# Mutating a nanobody against a Bradyrhizobium BLUF domain-containing protein

The target was a BLUF domain-containing protein from Bradyrhizobium.

Target sequence: MFGTWLYVSISTLEENGNDEIAGIRSNEQSRNPELGLTGVLIFSGRHFAQFLEEPDAGLETMKAAIFRDQRHKGVLTLQSQSAERRRYGRWALAYSGRASFIDRVLSEALRDHDGRKLLSYMDHFVADIR

Starting nanobody, numbered sequentially along the chain: QVQLVESGGGLVQVGGSLRLSCVVSGSDFSSEVVGWYRQAPGKRREMVADIFGDGSTNYAGSVKGRFTISRDNAKKTSYLQMNNVKPEDTGVYYCRLLTLFGYWGQGTQVTVSS

The predicted pose of the binder on its target:
């Protein structure tokens, strides 16, 4: 069984978050996906969205830490449930950019408390990475 | 760029002690949660311990009372003190910043020998 969590949040990073993004990509490339955490992160310039999956109780500590992370605020849980299988094979920063339609998807998920359209976008981004 | 570097791994005898270090660069560190994880050969990765910026801690039941996690914010370092080690503590130990980005170190090998 895997705990799953989908959230959207408001970024507190300045528009130029290049150092933060570079650090993420470098660390991501060295990670072994079999270590436990898988999922997708999207950064749209003004918003973050992330789907995380992790076996067992590890996800609750991860949620607590993410809620306290100062690089964002206004964290809204869109889905939180158990799953028998992982949705993704690895963890990836699947999009980092300023496309206004991506940011609109994230802001609408935040406004409407509905993550279904967002998850569809995440699935497409991950398929392009494979 | 955020980097985590584990050190202090090696051979240790059953019942012995070993101290692991995780040095973090490229982040504020002081407000971030640090976690230690391990992966034994042929087994899934498991959480070992974590420590919040305010010093509060959590431990896996298998290490509670034997391992102690700590942090030195001035040095941007987390420590995992491993006491009374057992053969089942053998594995690669990873440190991690539990942030929205999920930063990991490369790991340090601990081998417990009888």
């Amino acid at each position: 069984m895997f705990g799953t969590w989908l959230y959207v949040s408001i970024s507190t990073l300045e528009e130029n978050g290049n150092d933060e993004i570079a650090g993420i990509r470098s660390n991501e490339q060295s990670r072994n996906p079999e270590l436990g955490l898988t999922g997708v992160l999207i950064f749209s310039g003004r918003h973050f969205a992330q789907f995380l999956e992790e076996p067992d109780a590890g996800l609750e500590t991860m949620k607590a830490a993410i809620f306290r992370d100062q690089r964002h605020k206004g964290v809204l849980t869109l889905q939180s449930q158990s799953a028998e299988r992982r949705r993704y094979g690895r963890w990836a920063l699947a999009y980092s950019g300023r496309a206004s339609f991506i940011d609109r998807v994230l802001s609408e998920a935040l406004r409407d408390h509905d993550g279904r359209k967002l998850l569809s976008y995440m699935d497409h981004f991950v398929a392009d990475i494979r | 760029q955020v980097q985590l570097v584990e050190s202090g791994g090696g051979l240790v005898q059953v019942g012995g002690s070993l101290r692991l270090s995780c040095v973090v660069s490229g982040s504020d560190f002081s407000s971030e949660v640090v976690g230690w994880y391990r992966q034994a050969p042929g087994k899934r990765r498991e959480m070992v311990a974590d420590i919040f910026g305010d010093g509060s801690t959590n431990y896996a039941g298998s290490v509670k009372g034997r391992f102690t996690i700590s942090r030195d914010n001035a040095k941007k370092t987390s420590y995992l003190q491993m006491n009374n080690v057992k053969p089942e503590d053998t594995g690669v130990y990873y440190c991690r910043l539990l942030t929205l980005f999920g930063y990991w170190g490369q790991g340090t090998q601990v081998t417990v020998s009888s």

All structures and binding effects here were computed, not measured.

## L98M

Binder L98 sat in CDR3, and its contacts were unknown because the starting design had no reliable placement on the target. Here's the takeaway for L98M: predicted binding improved, making this the running best. M98 rested against target T61 and M62, perhaps because flexible methionine fitted that helix better than branched leucine.

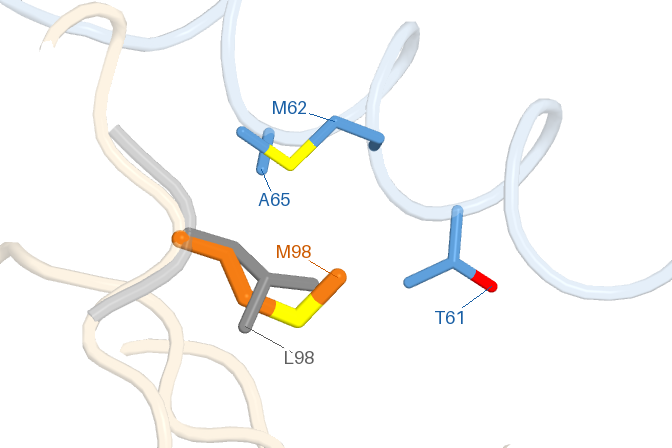
L98M beside target T61, M62 and A65, with the old side chain gray, the new one orange and target residues blue. Only one of the repeated predictions is pictured each time, with dashes for its possible hydrogen bonds; the text follows the consensus of the predictions, so the two can differ.

## S31N, L100H and G102T

In CDR1, S31 grazed target Q70. In CDR3, G102 grazed target E28, while L100 nestled among target L41, F48, I66, D69, R71 and H72. With these mutations, the binder was predicted to bind less avidly, so they were dropped.

H100 added a hydrogen bond to target D69 but lost L41 and I66. T102 met target L37 and M62, N31 had no steady partner, and binder F101 lost target F48 and R71. Polar histidine may have suited the partly hydrophobic pocket poorly, though no mutation was isolated.

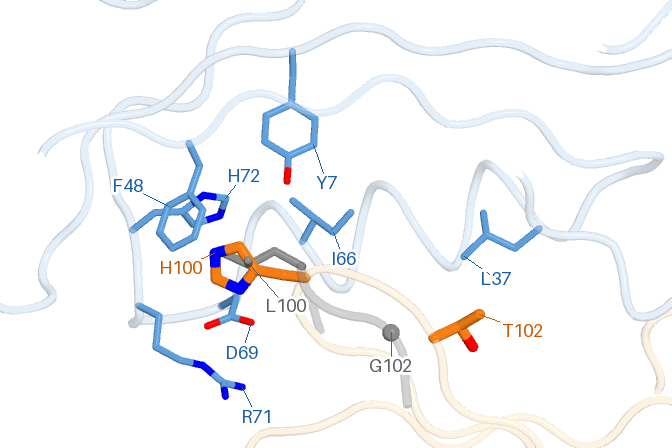
L100H and G102T with target L37, F48, I66, D69, R71 and H72.

## T99S

T99 in CDR3 lightly touched target M62, I66, D69 and R71. By prediction, T99S probably left the binder holding about as tightly, and the running best stayed. Serine made similarly faint contacts, suggesting that threonine's methyl group mattered little, although some contacts elsewhere disappeared, including binder E32's salt bridge to target R71.

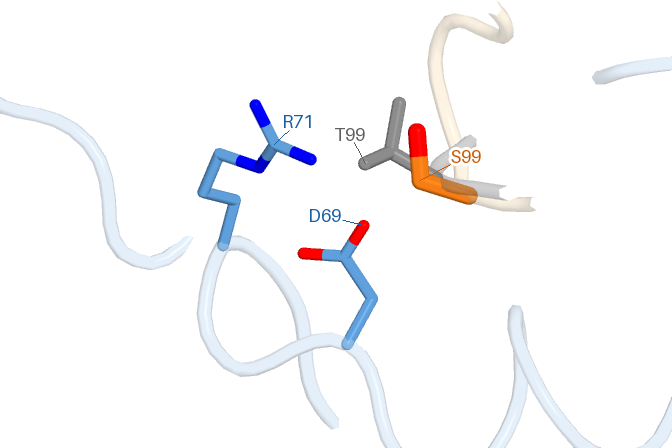
T99S with target D69 and R71.

## F52Y

F52 in CDR2 lay against target A64 and R68. The model said F52Y greatly weakened the interface, so F52 stayed. The variant could not be placed reliably; possibly the added hydroxyl lacked room or a polar partner.

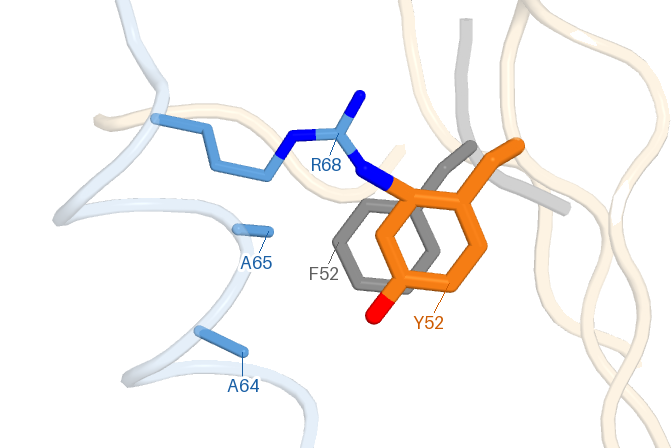
F52Y with target A64, A65 and R68.

## F52M

This variant replaced the same ring, beside target A64 and R68, with methionine. The takeaway for F52M: predicted binding deteriorated sharply, and it was discarded. No dependable complex emerged. Together with tyrosine, this suggested that the site needed a flat, wholly nonpolar ring.

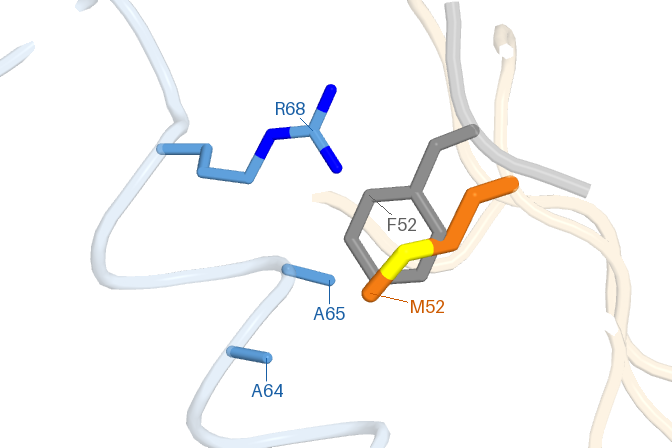
F52M with target A64, A65 and R68.

## V33M

V33 in CDR1 contacted target A65. With V33M, the binder was expected to bind far less avidly, so valine remained. The binding arrangement became uncertain, perhaps because a longer side chain could not fit so close to the helix.

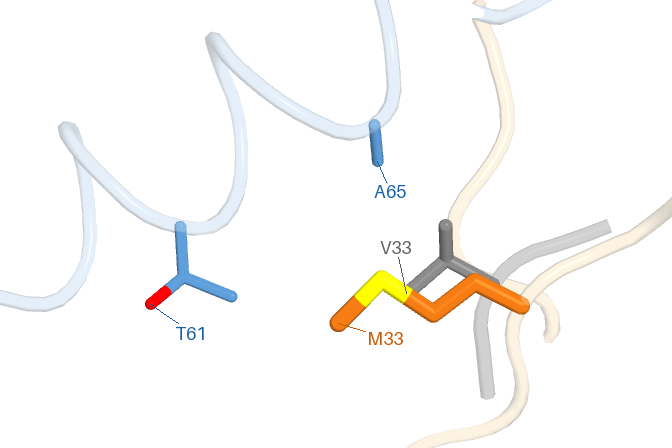
V33M with target T61 and A65.

## S31P

S31 in CDR1 only brushed target Q70. S31P probably left the modelled binder holding more tightly, and it joined L98M in the running best. Proline also just brushed Q70, while binder E32 approached the like-charged target D69 and binder V2 lost a backbone hydrogen bond to target N27. These contacts did not explain the gain; proline may have stiffened the loop in a useful shape.

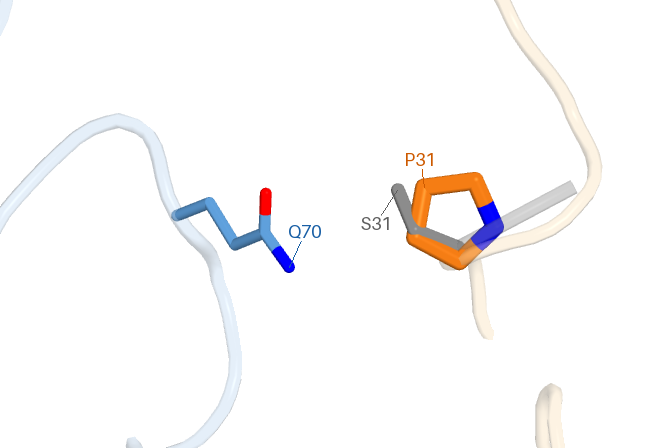
S31P with target Q70.

## D50Y, F101L and Y103F

D50 in CDR2 hydrogen-bonded to target T61. In CDR3, F101 contacted target E20, I21, I24, L41, F48 and R71, and Y103 leaned on target N27. The model said this combination severely weakened the interface, and none of it was kept. No trustworthy pose remained. Shrinking the well-surrounded F101 was a plausible cause, but so was adding bulk at position 50 or removing Y103's hydroxyl.

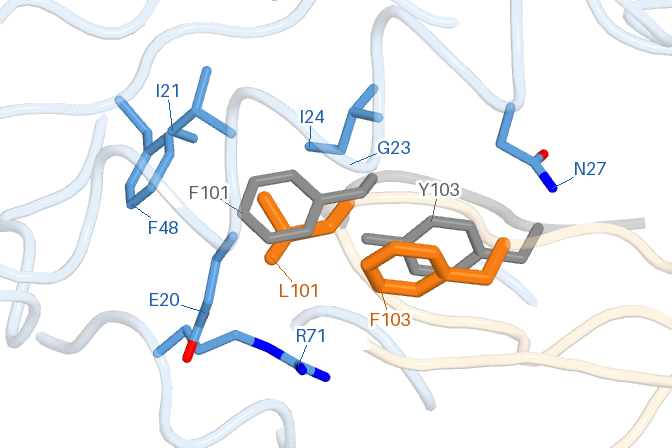
F101L and Y103F with target E20, I21, I24, N27, F48 and R71.

## D54E

D54 in CDR2 formed a salt bridge with target R68. The takeaway for D54E: predicted binding held about steady, and the running best kept aspartate. Glutamate preserved the bridge, suggesting that charge mattered more than length.

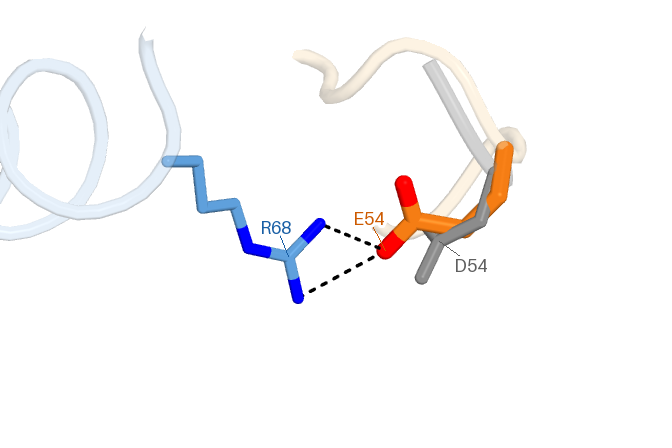
D54E with target R68.

## L100F

L100 in CDR3 sat among target L41, F48, I66, D69 and H72, with backbone hydrogen bonds to Q50 and D69. With L100F, the binder was computed to bind far less avidly, so it was dropped. There was no convincing placement, and the ring may have been too large for the pocket.

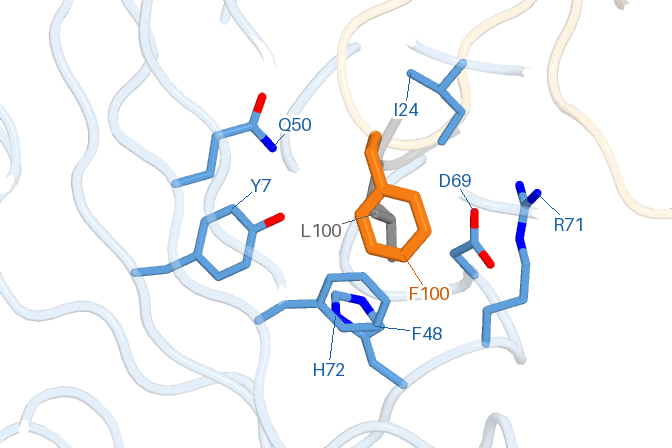
L100F with target Y7, F48, Q50, D69 and H72.

## T99W

In the running best, CDR3's T99 rested against target R71. T99W probably left the binder holding far less tightly, by the model's estimate, and was set aside. The complex was no longer well defined. Since serine had been tolerated, tryptophan's bulk was the likely problem.

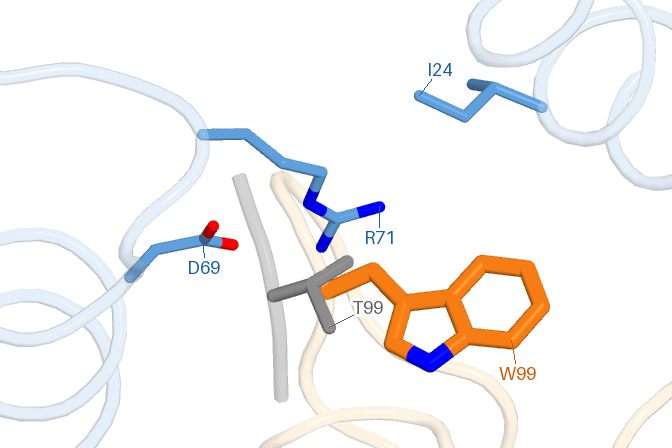
T99W with target I24, D69 and R71.

## D50N, T99S and L100I

Binder D50 hydrogen-bonded to target T61, T99 touched target R71, and L100 occupied the pocket by target L41 and F48. The model said these mutations strengthened the interface, and all three entered the running best.

N50 and S99 made only light contacts. I100 kept the pocket and backbone hydrogen bonds, trading target I66 for R71. Elsewhere, binder Q39 and Y103 gained hydrogen bonds to the target backbone at E34 and E20, respectively, binder F52 reached target A65, and binder E32 no longer sat close to target D69. The binder may have settled more favorably overall, but no single mutation could be credited.

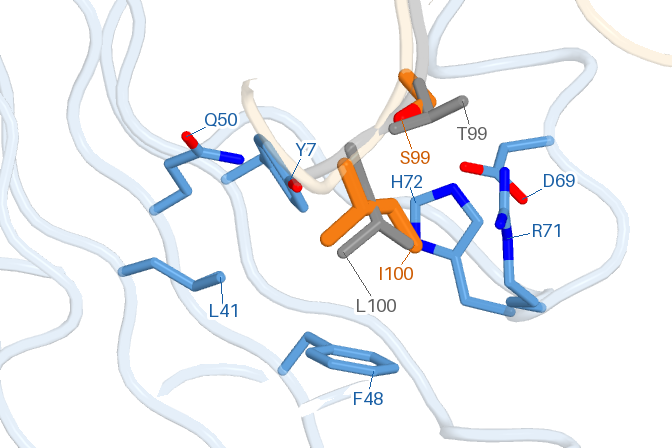
L100I and T99S with target L41, F48, Q50, D69, R71 and H72.

## M98P, S99T and I100L

Along CDR3, M98 contacted target T61 and M62, S99 skimmed target M62, I66, D69 and R71, and I100 filled the pocket. Here's the takeaway for this trio: predicted binding deteriorated badly, leaving the running best unchanged. The variant had no reliable pose. Because T99 and L100 had been tolerated earlier, proline was the main suspect: it shortens the side chain, removes a backbone NH and restricts the loop.

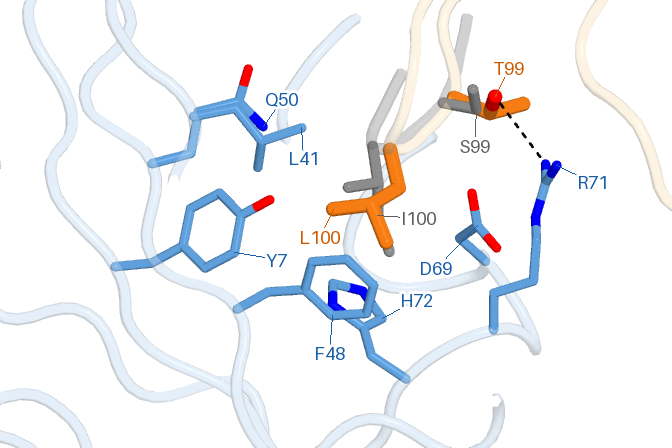
I100L and S99T with target L41, F48, Q50, D69, R71 and H72.

## D54Y

Binder D54 still paired with target R68. With D54Y, the binder was predicted to bind less avidly, so aspartate stayed. Tyrosine lay against R68 and hydrogen-bonded to it, but apparently could not replace the charge attraction that both acidic residues offered.

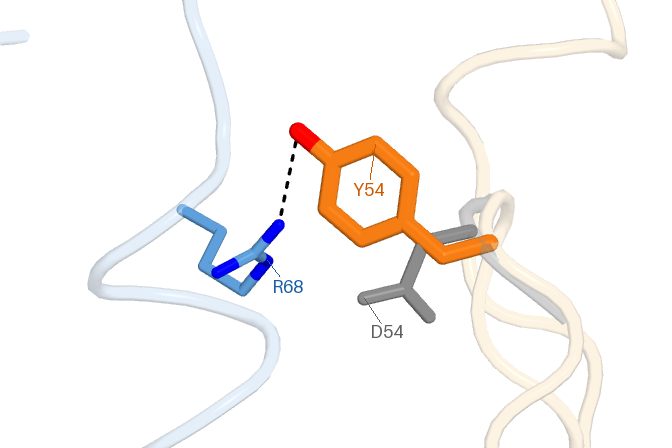
D54Y with target R68.

## Y103N

Y103 in CDR3 covered target G23, I24 and N27 and hydrogen-bonded to the backbone of E20 and I24. Y103N probably left the modelled binder holding less tightly, and it was not kept. Asparagine merely grazed N27, while binder R96 and W104 lost contact with target M62 and Q29, respectively. It was likely too short to span the helix as tyrosine had.

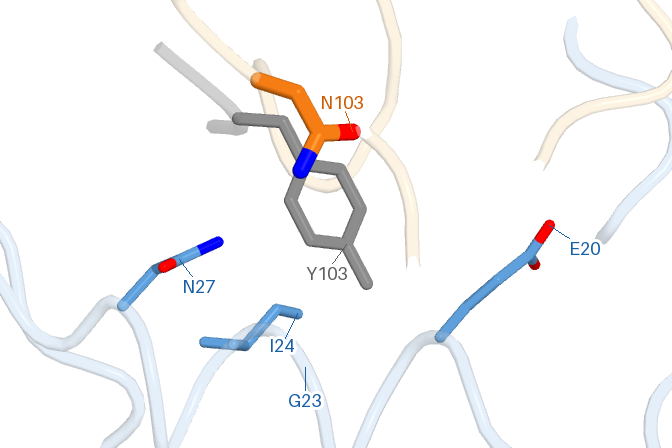
Y103N with target E20, G23, I24 and N27.

## The overall best and what the target wants

The overall best carried S31P, D50N, L98M, T99S and L100I. It had a confidently modelled interface and was predicted to bind far better than the start.

Final sequence: QVQLVESGGGLVQVGGSLRLSCVVSGSDFSPEVVGWYRQAPGKRREMVANIFGDGSTNYAGSVKGRFTISRDNAKKTSYLQMNNVKPEDTGVYYCRLMSIFGYWGQGTQVTVSS

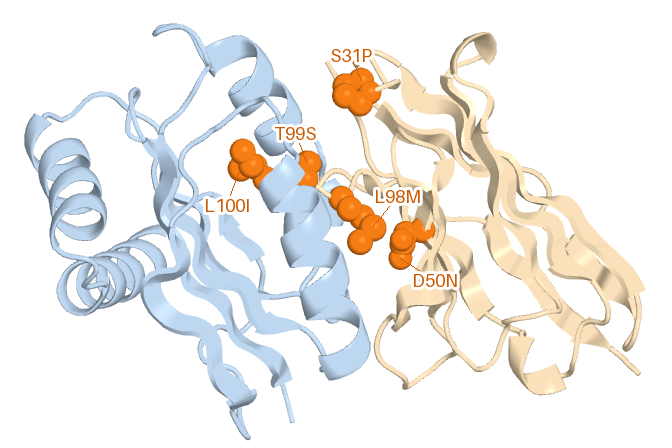
The final complex, with the target pale blue, the binder pale orange and side chains that differ from the start as orange spheres.

The predictions favor a largely hydrophobic, closely fitted CDR3. That means methionine at 98 against target T61 and M62, a small residue at 99, and isoleucine or leucine at 100 by target L41 and F48. Tyrosine suits 103, where it reaches both the surface and backbone of the target helix around I24. Binder F101 made broad contacts too, although it was never changed alone.

Outside CDR3, they favor compact valine at 33, phenylalanine at 52, an acidic residue at 54 facing target R68, and proline at 31, possibly for loop shape. The final model also had salt bridges from binder E32 to target R71 and from binder R96 to target E54, neither tested by mutation.

The predictions argue against extra bulk at 33, 99 or 100, even a conservative replacement of F52, losing the charge at 54, and shortening Y103. Proline at 98 and histidine at 100 also look risky, though both appeared only alongside other mutations.